The target was a DUF2237 domain-containing protein, of which the sequence used here may represent a single domain. Its binding site consisted mostly of loops, with smaller contributions from helices and a strand.

Target sequence: MSQTTEKPKALNVLGTTLESCCIDPMTGYWRDGYCRTANEDQGTHVVCAIMTQEFLDFTKSKGNDLTRPIPAYQFPGLKPGDKWCLCILRWLEAEKVGKAPKVSLKSTDDKALEYTTIELLQKYVVDE

Starting sequence of the 64-residue minibinder: QLSQERLYEIMDEVLEELKKAGIKLTFKTVTRKLKKRGVSKKDIKKILRFMIDFMPPKYFYDSN

Co-folded model of the target and the binder:
Amino acid sequence: MSQTTEKPKALNVLGTTLESCCIDPMTGYWRDGYCRTANEDQGTHVVCAIMTQEFLDFTKSKGNDLTRPIPAYQFPGLKPGDKWCLCILRWLEAEKVGKAPKVSLKSTDDKALEYTTIELLQKYVVDE
Amino acid sequence: QLSQERLYEIMDEVLEELKKAGIKLTFKTVTRKLKKRGVSKKDIKKILRFMIDFMPPKYFYDSN
């Protein structure tokens, strides 16, 4: 048997194998670097997004302070340029007012397509 | 109106109480404890939102 380290078997919004979002800071609902999800993930932390000051300020104003470290939850506090697996509804909340951050489609779980469209997400794709 | 810092303290106390009692950490069990402490419905929603936004699953798995 030649089994090796098992990766998540999730698909991204492009229909390919979900790629890692970020390991420094270590993101993901399971803190494994992947924006994968399951039924217990009530926040649906599927959007691999690149933080901007504008988004951080906006989402903080809505009760989601991503800038404050929470050591007990191994949350380091985020700054502009950091990647993080955002709750889909928090991303959409910002998008409605034109303050959504750019996203990595390869690292965004296809569960996001239950909430929005590929066309909308493509408008925010990060330059690669 | 409770400050955000006080809300986090109350949340942490409730989570610790449930953990020590061997009670599964769920939104339902946390809500029940917060209600018993007299936390308003508005402030309970803030605490639950915080759990949704930030809390990793290991806290829930450890209460199995």

All structures and effects described here were computed rather than measured, and real binding may differ. Each round was compared with the parent sequence, the best design up to that point, and every replacement was made in the binder.

In the starting model, binder helix 3 formed the center of the interface. Its F54 rested against target L66, I70 and F75, while its D53 formed a salt bridge with target R90. The following loop lay along target Y29, W30 and Y73.

Round 1 introduced S63D near the binder's C terminus, where the serine had no stable contact with the target. Predicted binding was essentially unchanged, and the parent sequence was kept. The aspartate also stayed clear of the target, so its charge probably had no partner.

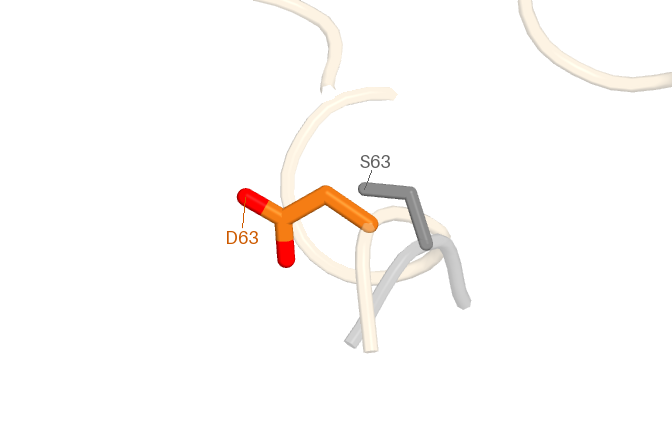
S63D, with no target residue near enough to draw; close-ups show the old side chain in gray, the new one in orange and target residues in blue. The close-ups each come from a single predicted structure, whose polar contacts are dashed; the text follows the consensus of the predictions, so the two can differ.

In round 2, M55G removed a side chain that lay against target Y73 just after helix 3. This replacement was expected to enhance affinity and was carried forward. The G55 backbone hydrogen-bonded to target H45, and the binder shifted. Binder E5 gained a salt bridge with target R68 and binder M11 reached target I70, while binder F50 left target I70 and Y73. Glycine's backbone freedom may have permitted this new seating.

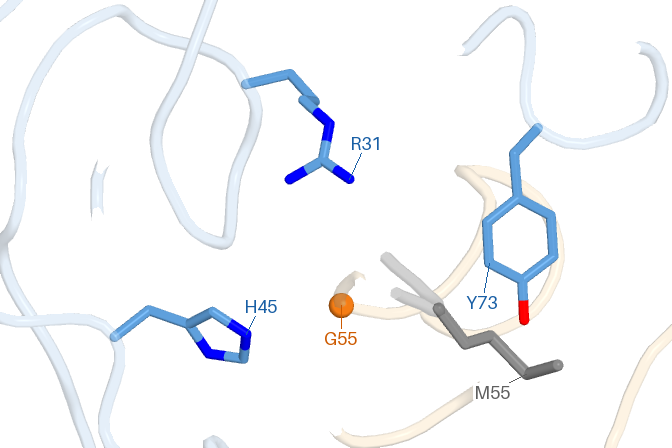
M55G with target R31, H45 and Y73.

Round 3 combined L15E/F50Y. L15, in helix 1, had rested on target A72 and Y73, whereas F50, in helix 3, only grazed target G63. The pair was predicted to impair binding and was dropped. E15 merely brushed Y73, Y50 found no lasting partner, and binder E5, Y8 and M11 lost contacts with target R68, G63 and I70, respectively. A carboxylate on a nonpolar patch may have loosened helix 1, although the replacements were not separated.

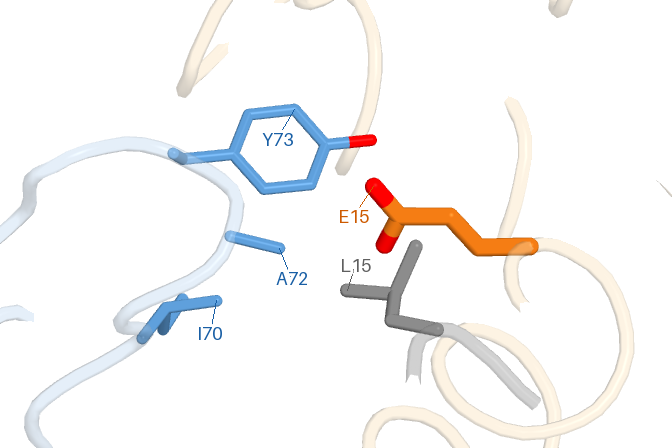
L15E with target I70, A72 and Y73.

Round 4 tested F54Y/P56G. The F54 ring sat among target D65, L66, I70, Y73 and F75, and loop residue P56 leaned on target Y29. Expected affinity stayed about level, so the parent sequence remained. Y54 preserved the ring contacts and added a hydrogen bond to the D65 backbone, while G56 only skimmed target Y29 and R31. Either both changes mattered little or their effects offset each other.

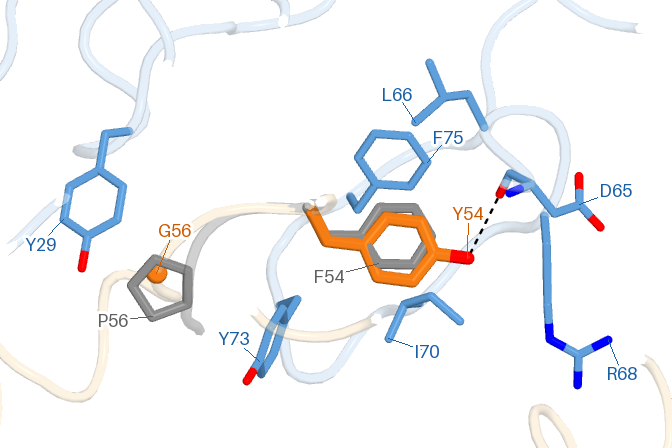
F54Y/P56G with target residues including Y29, D65, I70 and F75.

The replacements in round 5 were E9M/R49F, in helices 1 and 3, where the original residues lightly touched target R68 and R90, respectively. Together they were expected to reduce affinity, and neither was retained. M9 remained at the fringe of R68, and F49 made no steady contact. These contacts did not explain the result, though exposing greasy side chains in place of charged ones may have been unfavorable.

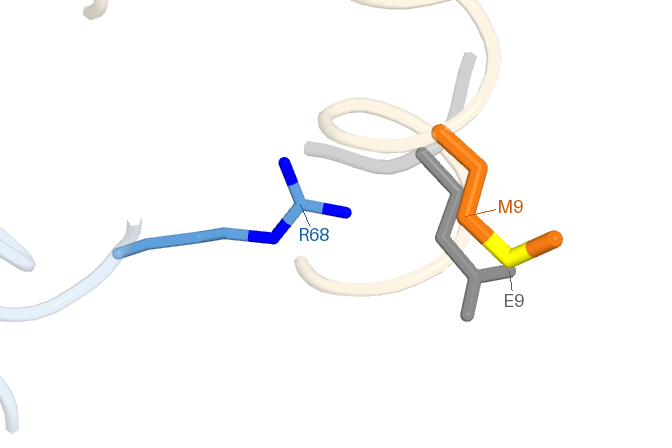
E9M with target R68.

In round 6, P57G altered the binder loop at a proline then lying against target Y73. The change was predicted to improve binding and entered the parent sequence. G57 made only glancing contact with target Y29, so new packing was an unlikely cause. Releasing proline's backbone constraint, and restoring an amide hydrogen, may have helped the loop settle.

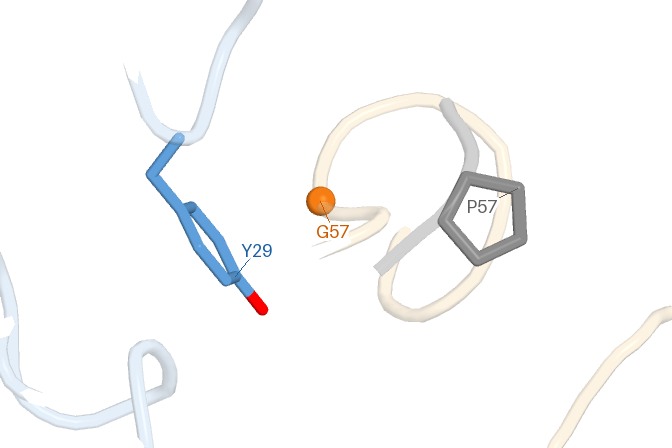
P57G with target Y29, the old binder overlaid on the new pose.

Round 7 made A21E toward the end of helix 1, where the alanine did not engage the target. There was no appreciable effect on predicted binding, and the replacement was set aside. The glutamate likewise made no contact, consistent with a position outside the interface.

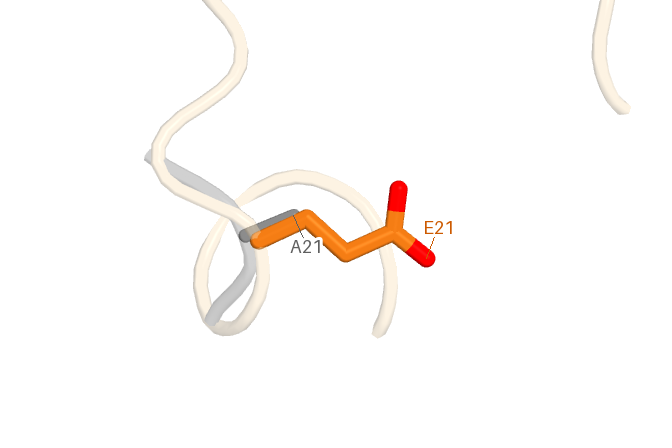
A21E, with no target residue close enough to draw.

Round 8 paired E5D/G55M. E5, early in helix 1, formed a salt bridge with target R68 but also lay near the like-charged target D65, and the G55 backbone hydrogen-bonded to target R31 and H45. The combination was expected to enhance affinity and became the parent sequence. D5 stayed near D65 without the salt bridge, while M55 gave up the backbone bonds and returned to target Y73. Neither replacement could be credited alone. Since removing this methionine had helped in round 2, its value may have depended on its surroundings, which now included G57.

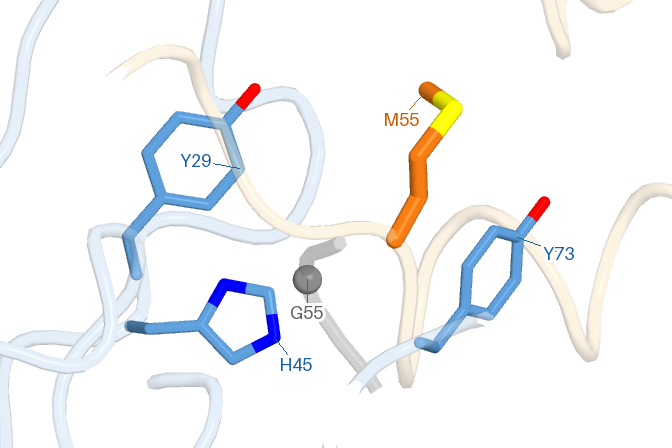
G55M with target Y29, H45 and Y73.

In round 9, L15M/F54L changed the leucine on target A72 and Y73 and the phenylalanine among target L66, I70, Y73 and F75. Binding was predicted to be severely impaired, and the pair was rejected. M15 retained only Y73. L54 kept the backbone hydrogen bond to target R31 but packed against F75 alone, and binder Q4, Y8 and M11 also lost contacts. Leucine may have been too small to fill the pocket, though M15 could have contributed.

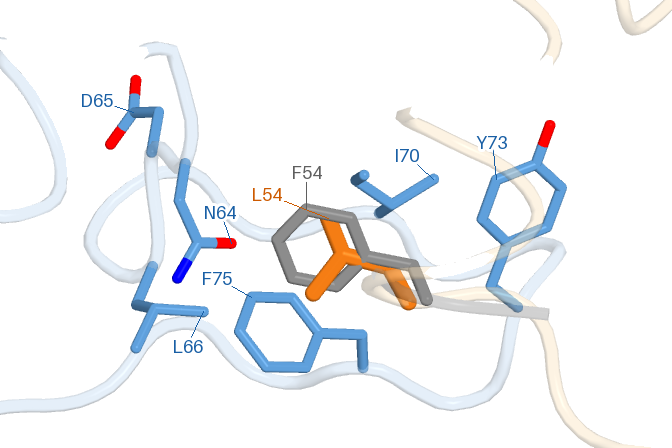
F54L with target residues including L66, I70, Y73 and F75.

Round 10 changed the same pocket-filling phenylalanine on its own, with F54H. This was expected to reduce affinity sharply and was not kept. H54 hydrogen-bonded to the target D65 backbone and still touched I70 and F75, but no longer reached L66 or Y73. Binder Q4 and Y8 also lost hold of target G63. The smaller, more polar ring probably fitted poorly, and the added hydrogen bond did not appear to compensate.

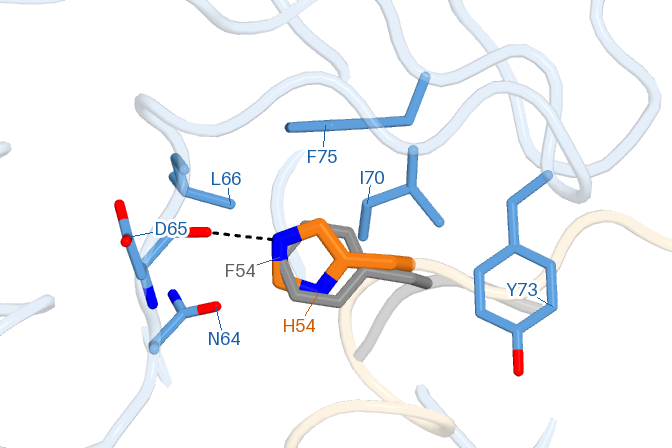
F54H with target residues including D65, L66, I70 and Y73.

Round 11 introduced F60L in the C-terminal loop, where the phenylalanine then had no persistent target contact. Expected affinity was much the same, leaving the parent sequence in place. Leucine made no contact either, suggesting that the ring contributed little in this background.

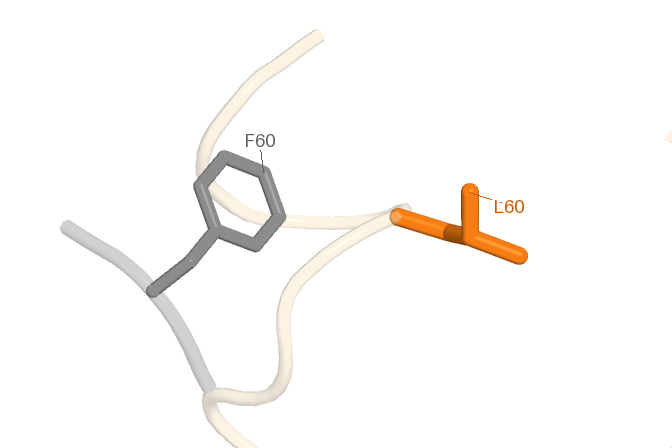
F60L, with the old binder overlaid on the new pose and no target residue within drawing range.

Round 12 examined Y8F/G57F. Y8, in helix 1, lay against target D65 and R68 and hydrogen-bonded to the backbone of G63 and D65, while G57 shared a main-chain hydrogen bond with target Y29. The pair was predicted to impair binding markedly and was discarded. F8 kept the packing but, lacking a hydroxyl, lost the hydrogen bonding. F57 kept its main-chain bond and added contact with target Y29 and W30. The missing hydroxyl was a plausible cause, but so was the loss of glycine's flexibility.

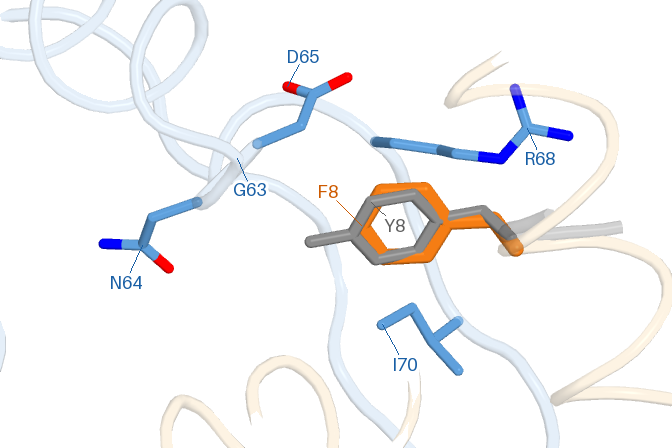
Y8F with target residues including G63, D65 and R68.

In round 13, F27G/Y61F changed a helix 2 residue resting on target Q42 and a loop residue resting on target W30. They were expected to reduce affinity greatly, and the parent sequence stood. Both contacts vanished and the binder moved, bringing its F50 onto target N64, D65 and I70 while its Q4, M11 and L15 lost contacts. Glycine may have both removed a support and weakened helix 2, although its effect was not isolated.

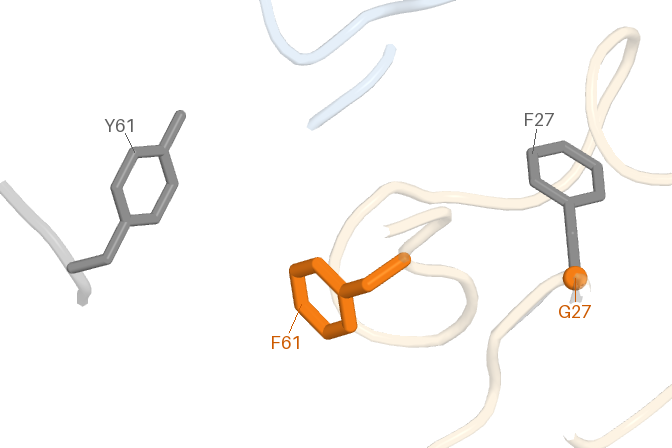
F27G/Y61F, with the old binder overlaid on the new pose and no target residue near enough to show.

Round 14 made D12N/K28R. D12, in helix 1, formed a salt bridge with target R68, and K28, in helix 2, had no regular partner on the target. The result was predicted to improve binding and was adopted as the parent sequence. N12 hydrogen-bonded to the target P69 backbone and lay against I70. Binder D5 took up the salt bridge with R68, and binder E16 bonded to the target A72 backbone. Unlike aspartate, asparagine can donate a hydrogen bond to a carbonyl, which may have seated helix 1 better. R28 made no contact, but an indirect contribution could not be excluded.

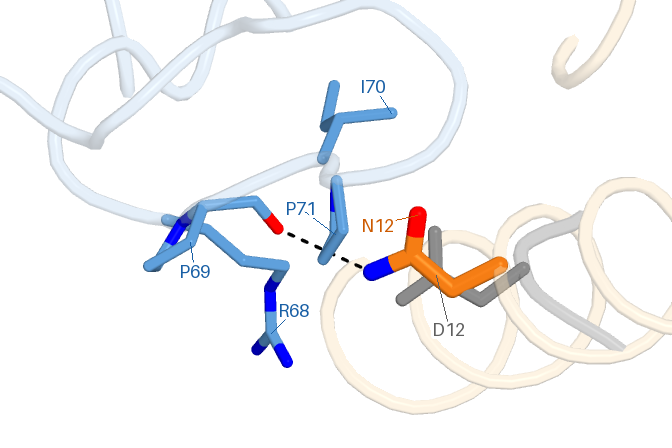
D12N with target R68, P69, I70 and P71.

Round 15 applied F50I/M51N to helix 3, where the original residues contacted target G63 and Y73, respectively. A large reduction in affinity was expected, so both were dropped. I50 instead met target Q42, and the N51 backbone bonded to target R90. Binder F27 and I52 left Q42, and the backbone bond to target H45 passed from binder D53 to I52. This suggested that helix 3 had slipped, perhaps because both new residues favor helices less.

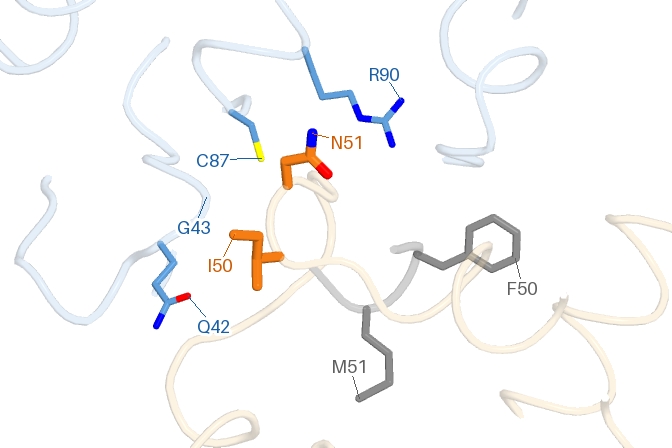
F50I/M51N with target Q42, G43, C87 and R90, the old binder overlaid on the new pose.

In round 16, F54Y was tested alone, with the phenylalanine still among target L66, I70, Y73 and F75. It was predicted to impair binding strongly and was not retained. Y54 kept those contacts and again hydrogen-bonded to the target D65 backbone, while binder F60 lost a contact it had acquired with target R31. The contacts did not readily explain so large an effect. The hydroxyl may have been tolerated in round 4 because of the accompanying P56G or the different parent sequence, which carried G55.

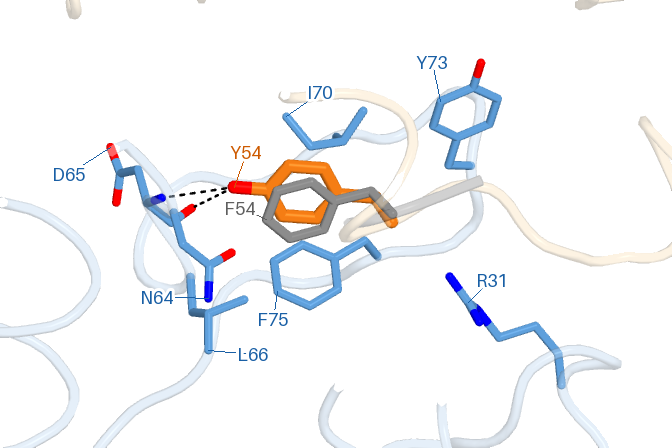
F54Y with target residues including R31, D65, L66, I70 and F75.

Round 17 shortened a helix 1 side chain with E9D, where the glutamate had only brushed target R68. Predicted binding hardly moved, and the parent sequence was kept. D9 formed a salt bridge with R68, which may have added little because binder D5 already paired with that arginine.

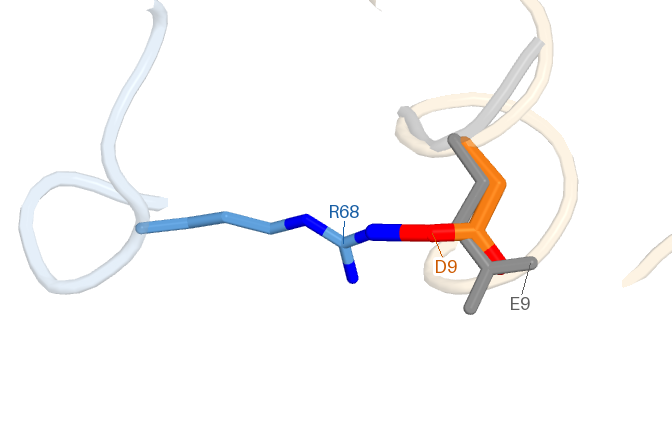
E9D with target R68.

The best design was that of round 14, which differed from the start by E5D/D12N/K28R/P57G, position 55 having returned to methionine. It was predicted to bind far better than the starting design, and its interface was modelled with confidence.

Final sequence: QLSQDRLYEIMNEVLEELKKAGIKLTFRTVTRKLKKRGVSKKDIKKILRFMIDFMPGKYFYDSN

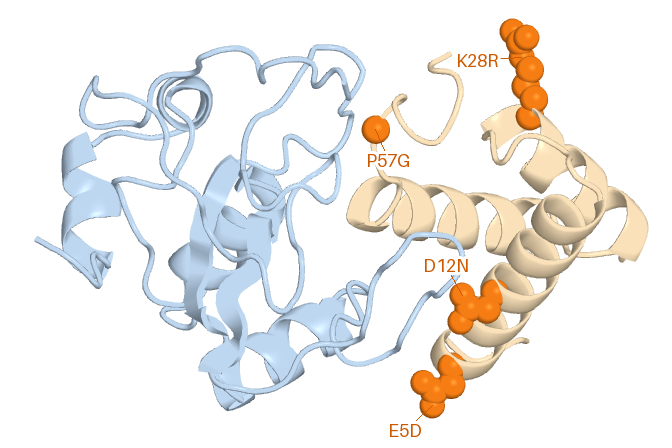
The final complex, with the target in pale blue, the binder in pale orange and side chains that differ from the start as orange spheres.

Overall, the predictions favored phenylalanine at binder position 54, in the pocket formed by target L66, I70, Y73 and F75. Histidine or tyrosine alone was expected to reduce affinity sharply despite added hydrogen bonding, as was leucine together with L15M. Beside this pocket, binder D53 supplied an acidic partner for target R90, though it was never varied.

Along helix 1, the favored arrangement matched polar side chains to the target's loop backbone and nonpolar ones to its side chains. Binder Y8 bonded to target G63 and D65, and N12 to P69, while M11 and L15 covered I70, A72 and Y73. An acid at position 5 paired with target R68, and a further salt bridge from position 9 brought no predicted gain. Glycine was preferred to proline at position 57, beside target Y29, whereas the preference at position 55 depended on context.

The predictions also favored keeping bulky nonpolar residues at binder positions 27, 50 and 51, against target Q42, G63 and Y73. Their replacement, a charge at position 15 and loss of the Y8 hydroxyl all appeared best avoided, although each was tested only alongside another change.